# Mutating a minibinder against a PfkB carbohydrate kinase

A loop phenylalanine stands out in this binding site, offering the starting design both a surface to pack against and a backbone to hydrogen-bond with. It belongs to the target, a carbohydrate kinase PfkB domain-containing protein from Enterococcus saccharolyticus, of which the sequence here may be one domain.

Target sequence: MNKSILEMLTYIREQIDENIPVFMDVSGHQLLSLLKNKDYKPSFIKPNVHELGEILHKEIETKEQAQKELAHPYFQRIDYIMISCGDEGALCKVGDDFYDITIPSIDIVNTTGSGDASVGGFAHAVENNFSLEDTFKYSMACGMSNAQHGEVGFINKADVEKFIQQIHVQKLTIA

Starting binder, two helices and 65 residues: SSEKEAIEEVLELVIKAMERMEPEVKEARSKKKKSAEDMFILLRYTSLMQIKMMLQEMIKEIDAQ

All structures and outcomes here are computed, not measured in experiments. Each candidate mutates the incumbent, the best binder so far, and its mutations carry forward only if it takes over that role.

## Arg20Lys, Arg29Met and Met49His

What do Arg20Lys and Arg29Met in helix 1 do alongside Met49His in helix 2?

Prediction: They are computed to be strongly unfavorable, with no reliable binding pose. Binder Arg29 hydrogen-bonds to target Ser43 and the Lys41 backbone, while binder Met49 packs against target Leu34, Tyr40 and Pro42. Disturbing either could matter. Binder Arg20 only grazes target Ile16.

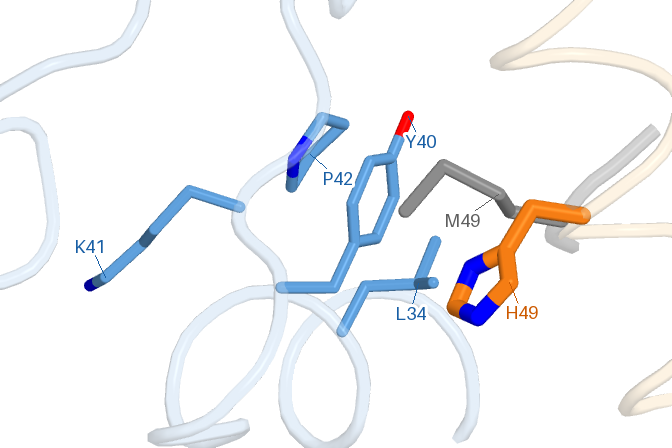
Met49His near target Leu34, Tyr40, Lys41 and Pro42, with the old side chain gray, the new one orange and target residues blue. Each close-up shows one of several predicted models, with close polar atoms joined by dashes; some don't hold up in repeat predictions, and the text doesn't count them.

## Ala17Gln

How does Ala17Gln in helix 1 fare?

Prediction: It is expected to hurt. Alanine hardly reaches target Ile16, whereas glutamine rests against it and hydrogen-bonds to target Asn19. However, binder Lys34 leaves target Tyr80 and binder Met39 leaves target Phe44, which may outweigh the local gain.

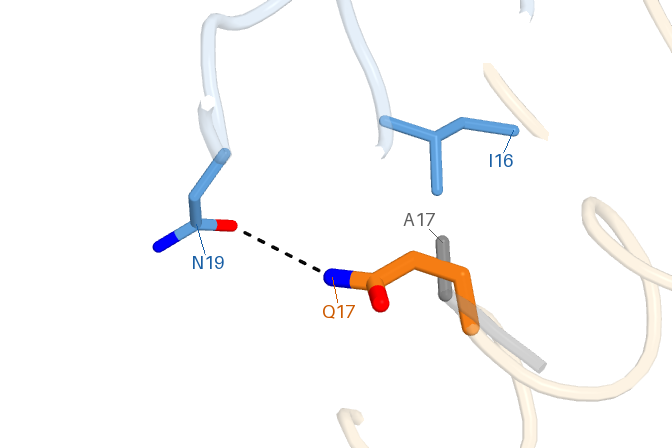
Ala17Gln beside target Ile16 and Asn19.

## Ile7Phe, Met49Ala and Lys52Arg

What follows from Ile7Phe in helix 1 with Met49Ala and Lys52Arg in helix 2?

Prediction: The set is predicted to destabilize the complex. Phenylalanine keeps target Leu9 and adds Ile5, but alanine no longer reaches target Pro42, and arginine loses the lysine's hydrogen bond to target Tyr40. A looser hold on this target loop is a plausible cause.

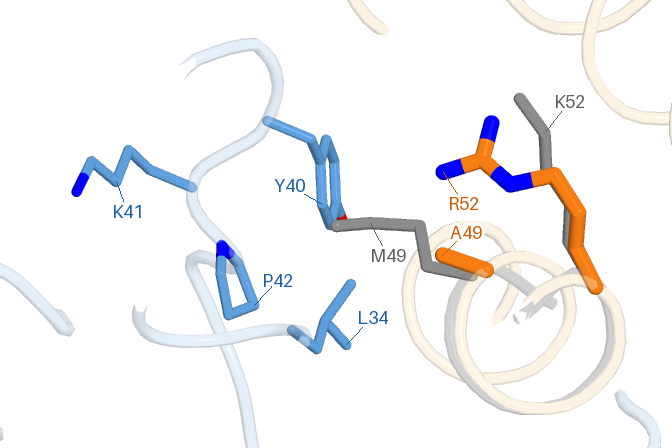
Met49Ala and Lys52Arg with target Leu34, Tyr40, Lys41 and Pro42.

## Leu55Ala

What is the effect of Leu55Ala in helix 2?

Prediction: It is expected to hurt badly, leaving the binder's placement uncertain. The leucine only brushes target Met8 and Leu9, so its contacts do not explain so large an effect. It may support the binder's own fold.

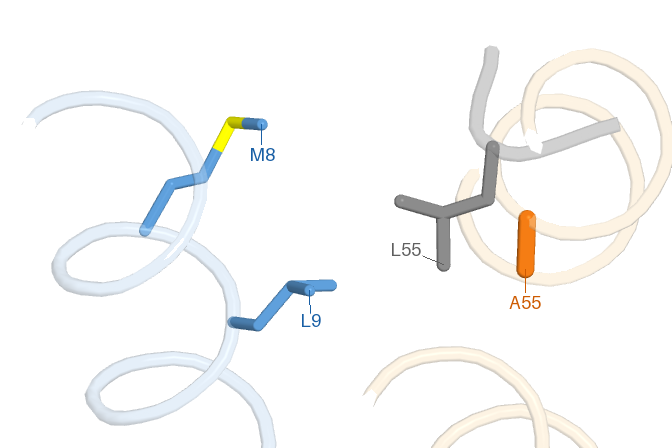
Leu55Ala near target Met8 and Leu9.

## Thr46Ile

How does the complex respond to Thr46Ile in helix 2?

Prediction: The mutation is computed to be highly unfavorable, and no dependable pose emerges. Threonine packs against target Phe44 and hydrogen-bonds to its backbone. Isoleucine is larger and has no hydroxyl, so it probably crowds a backbone group that needs a polar partner.

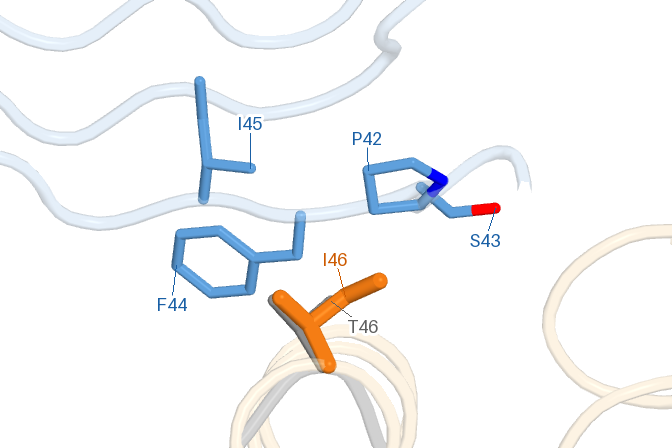
Thr46Ile laid onto the earlier design's pose, with target Pro42, Ser43, Phe44 and Ile45.

## Phe40Tyr

What does Phe40Tyr in helix 2 do?

Prediction: It is predicted to destabilize the complex. The ring stays against target Pro21 and Ala123 but loses Phe122 and Val126, and binder Ala6, Lys34 and Met39 also lose packing. The added hydroxyl likely suits this nonpolar patch poorly.

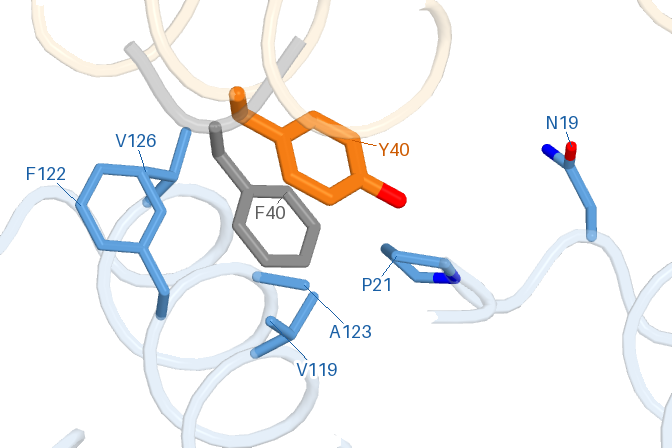
Phe40Tyr among target Pro21, Phe122, Ala123 and Val126.

## Lys34Glu and Met54Arg

How does Lys34Glu in the binder's loop combine with Met54Arg in helix 2?

Prediction: The pair is expected to hurt severely, with no trustworthy pose. Lysine forms a salt bridge with target Asp79 and leans on Tyr80, so glutamate would bring like charges together. Arginine puts a charge where methionine packs against target Met8. Either could be responsible.

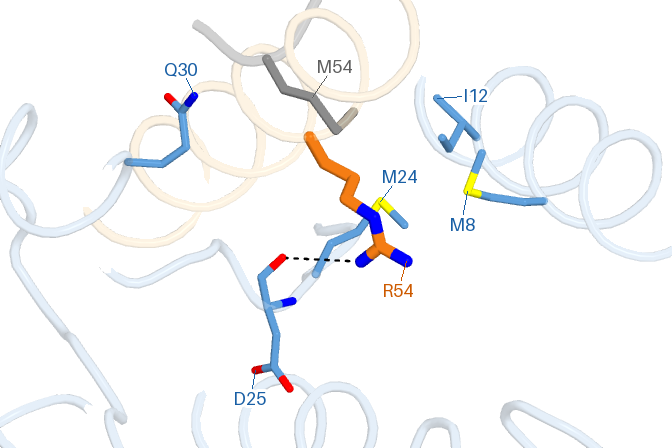
Met54Arg near target Met8, Ile12 and Met24.

## Leu13Tyr, Ala36Lys and Arg44Lys

What comes of Leu13Tyr in helix 1 with Ala36Lys and Arg44Lys in helix 2?

Prediction: This candidate is computed to be unfavorable. Tyrosine keeps target Arg13, adds Ile16 and hydrogen-bonds to Asp17. Binder position 36 trades target Leu132 and Thr135 for Asn129, and binder Lys44 keeps target Pro21 while hydrogen-bonding to Asn19. Losses elsewhere, including the bond from binder Arg29 to target Ser43, may offset these gains.

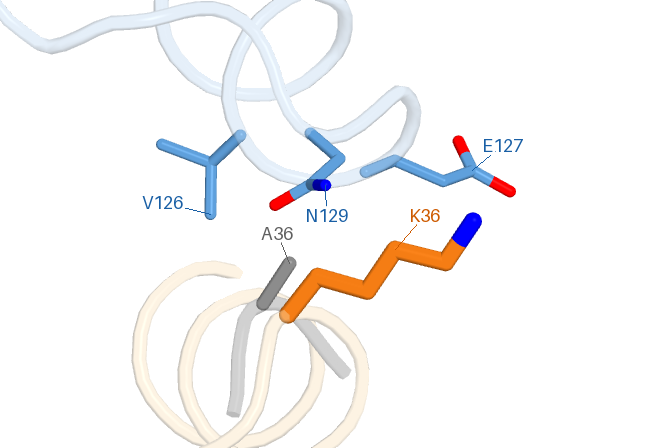
Ala36Lys with target Val126, Glu127 and Asn129, the old binder laid onto the new pose.

## Glu3Arg and Met53Pro

What happens with Glu3Arg in helix 1 and Met53Pro in helix 2?

Prediction: They are predicted to destabilize the complex greatly, and the pose becomes unreliable. In the incumbent, the glutamate touches target Met1 and the methionine lies on target Ser33 and Leu34. Proline disrupts helical hydrogen bonding, making it the likelier cause, though it is not tested alone.

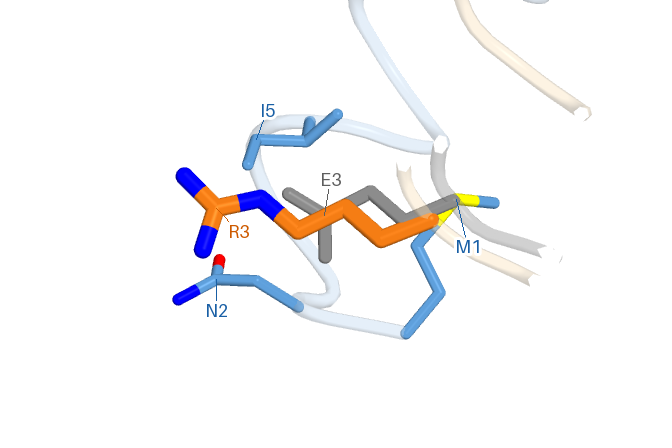
Glu3Arg beside target Met1, Asn2 and Ile5.

## Lys34Trp

How does Lys34Trp in the binder's loop fare?

Prediction: It is expected to hurt a great deal, yielding no credible pose. Tryptophan cannot replace the lysine's salt bridge to target Asp79, and its rigid ring may fit poorly beside target Tyr80.

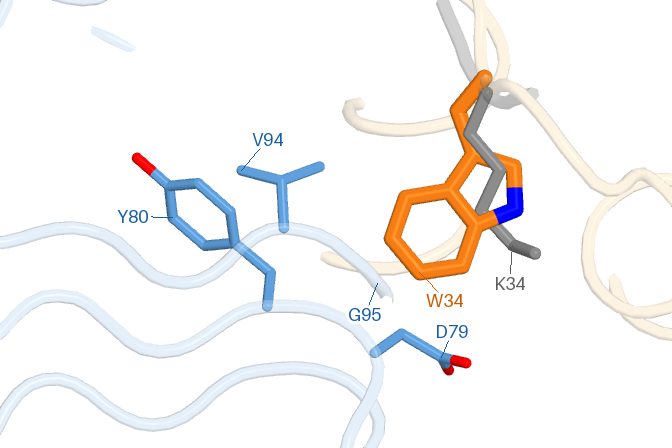
Lys34Trp near target Asp79, Tyr80, Val94 and Gly95.

## Glu9Ile and Met58Ser

What is the effect of Glu9Ile in helix 1 with Met58Ser in helix 2?

Prediction: The pair is computed to be strongly unfavorable. Isoleucine reduces a salt bridge with target Arg13 to a glancing contact, and serine gives up the methionine's packing on target Ile5 and Met8. Both losses could contribute, despite added contacts at binder Phe40 and Leu43.

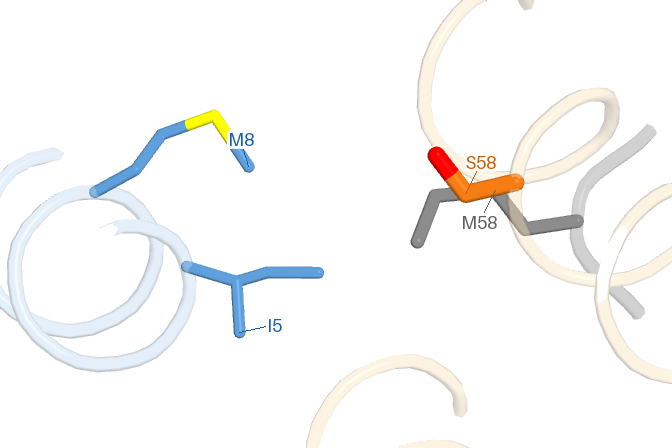
Met58Ser beside target Ile5 and Met8.

## Ser2Ala, Leu48Ala and Leu55Ile

What does Ser2Ala in helix 1 do together with Leu48Ala and Leu55Ile in helix 2?

Prediction: These mutations are predicted to destabilize the complex severely, with no clear pose. The original contacts explain little: the serine has no lasting partner, binder Leu48 skims target Val22, and binder Leu55 skims target Met8 and Leu9. As with Leu55Ala, the binder's internal packing may suffer.

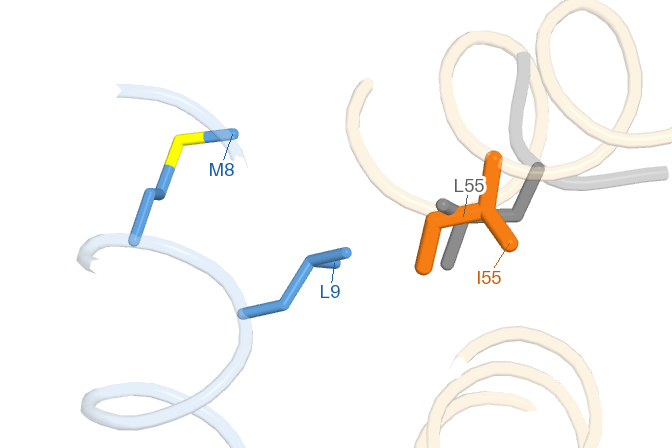
Leu55Ile near target Met8 and Leu9.

## Met53Ala

How does the complex respond to Met53Ala in helix 2?

Prediction: The mutation is expected to help, and this candidate becomes the incumbent. Methionine packs against target Ser33 and Leu34, whereas alanine only grazes target Gln30 and Leu34. Nearby, binder Met49 gains target Lys41. Alanine, unlike proline, favors a helix and may let this one settle better, though the contacts give no firm explanation.

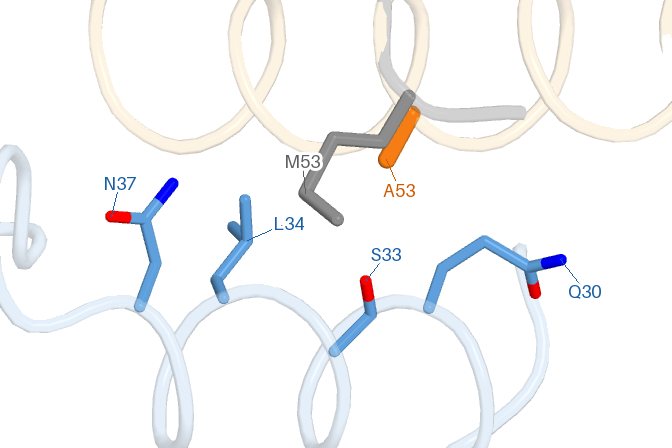
Met53Ala with target Gln30, Ser33, Leu34 and Asn37.

## Arg29Lys

What follows from Arg29Lys in helix 1?

Prediction: It is computed to be highly unfavorable. Lysine keeps the charge but swaps a hydrogen bond with target Ser43 for packing on Tyr40, and binder Met49 loses target Lys41. Arginine's longer reach and broad, flat tip may suit this target loop in a way that charge alone does not.

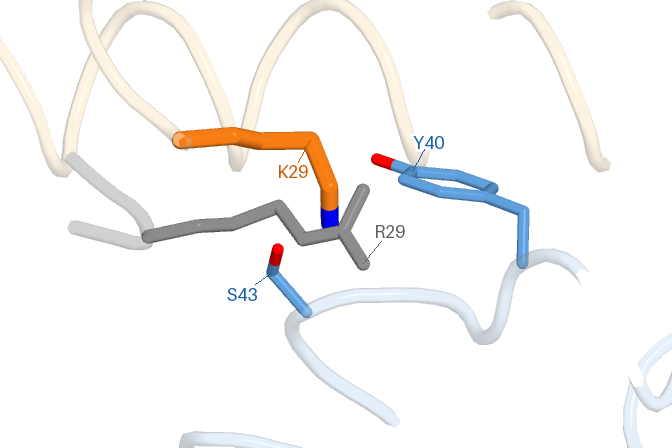
Arg29Lys beside target Tyr40 and Ser43.

## Arg44Tyr and Ala53Lys

What comes of Arg44Tyr and Ala53Lys in helix 2?

Prediction: They are predicted to stabilize the complex, and both carry forward. Tyrosine keeps the arginine's contacts with target Pro21 and Phe23 and adds Val22, a nonpolar stretch that plausibly suits a ring. Lysine reaches beyond alanine to pack on target Gln30 and hydrogen-bond to Ser33, using a polar tip that the original methionine lacks. Binder Ser47 also gains a bond to the backbone of target Met24. Neither mutation can take the credit alone.

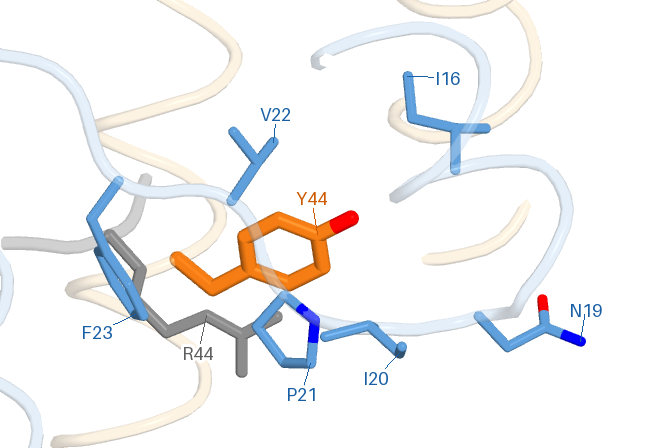
Arg44Tyr near target Asn19, Pro21, Val22 and Phe23.

## Glu3Met and Met39Ile

How does Glu3Met in helix 1 combine with Met39Ile in helix 2?

Prediction: The pair is expected to hurt badly. Binder position 3 moves from target Met1 to Asn2, Ile5 and Leu6. Binder Met39 lies on target Asp79 and Tyr80 in the incumbent, while isoleucine meets target Tyr80, Val94, Phe122 and Leu132. The whole binder shifts, and its Leu13 and Phe40 lose packing, so the new contacts may come at the expense of the overall fit.

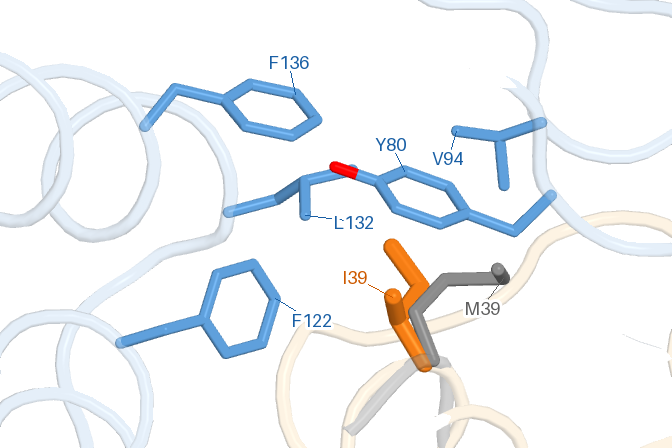
Met39Ile with target Tyr80, Val94, Phe122 and Leu132, the old binder laid onto the new pose.

## Met39Ser, Tyr45Phe and Thr46Ser

What happens with Met39Ser, Tyr45Phe and Thr46Ser in helix 2?

Prediction: The set is computed to be favorable and gives a new incumbent. Binder Ser39 surrenders most of the methionine's packing, but binder Leu43 picks up target Tyr80. Phenylalanine rests on target Tyr40, where the binder's tyrosine has no steady contact. Binder Ser46 keeps the threonine's hydrogen bond to the backbone of target Ser43 and adds one to that of Phe44. A small hydroxyl side chain may fit best here, consistent with Thr46Ile, but the three effects are not separated.

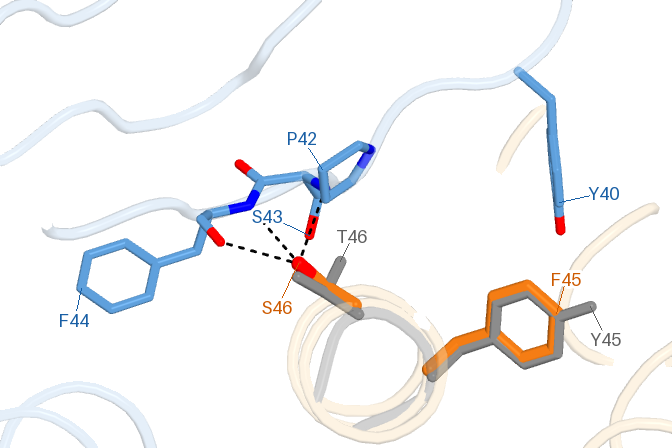
Thr46Ser and Tyr45Phe with target Tyr40, Pro42, Ser43 and Phe44.

## Gln50Lys

What does Gln50Lys in helix 2 do?

Prediction: It is predicted to destabilize the complex greatly, leaving no reliable pose. Glutamine packs on target Leu31 and Pro42 and hydrogen-bonds to Ser27 and the Phe44 backbone. Its neutral amide can both donate and accept hydrogen bonds, whereas lysine only donates and would probably bury a charge.

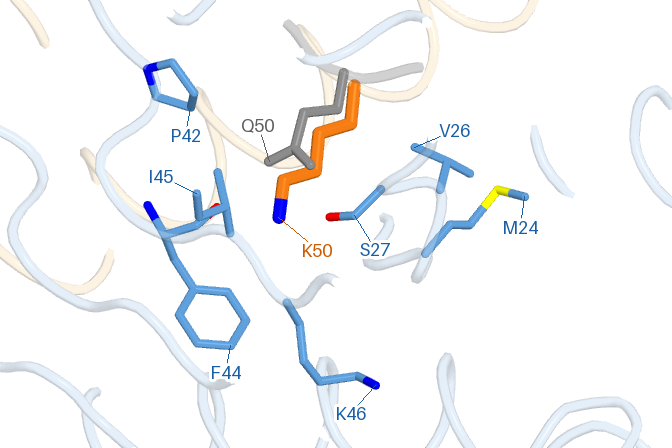
Gln50Lys laid onto the earlier design's pose, with target Val26, Ser27, Pro42 and Phe44.

## Glu3Ile

How does Glu3Ile in helix 1 fare?

Prediction: It is computed to be about neutral, so the incumbent stays. Isoleucine exchanges contact with target Met1 for Leu6, apparently an even trade near the binder's tip.

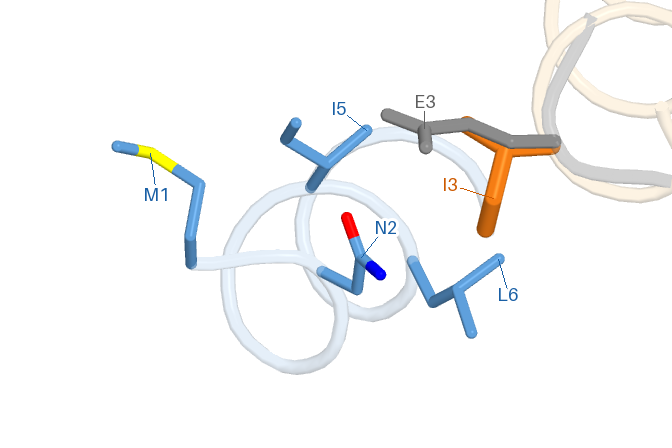
Glu3Ile beside target Met1, Asn2, Ile5 and Leu6.

## Met39Ser, Arg44Tyr, Tyr45Phe, Thr46Ser and Met53Lys

The best design overall differs from the start by these five mutations. Together they are computed to be strongly favorable, and the interface is modelled with confidence.

Final binder: SSEKEAIEEVLELVIKAMERMEPEVKEARSKKKKSAEDSFILLYFSSLMQIKKMLQEMIKEIDAQ

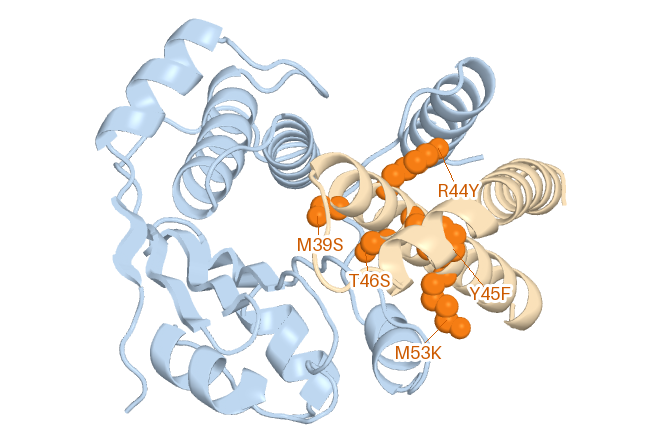
The whole final complex, with the target pale blue, the binder pale orange and side chains that differ from the start as orange spheres.

## What this target wants from a binder

The predictions favor an interface carried mainly by helix 2, with neutral polar side chains at its center. Binder Ser46, Ser47 and Gln50 hydrogen-bond to the target's backbone at Val22, Met24, Ser43 and Phe44.

Around them, the models favor aromatic and other nonpolar packing. Binder Phe40 and Tyr44 cover target Pro21 and Phe23, binder Leu43 sits among target Phe44, Tyr80 and Phe122, and binder Phe45 and Met49 meet target Tyr40. Binder Ile7, Val10, Met54 and Met58 pack along the target's first helix, where binder Glu9 pairs with target Arg13. Binder position 53 accepts alanine or, alongside Tyr44, lysine.

The predictions also favor keeping binder Arg29, Lys34 and Leu55, although their final contacts are modest or absent. They argue against nonpolar bulk at binder position 46, lysine at 50, a ring hydroxyl at 40, glutamine at 17 and, less directly, proline within helix 2. Added contacts are not expected to help when they loosen the fit elsewhere.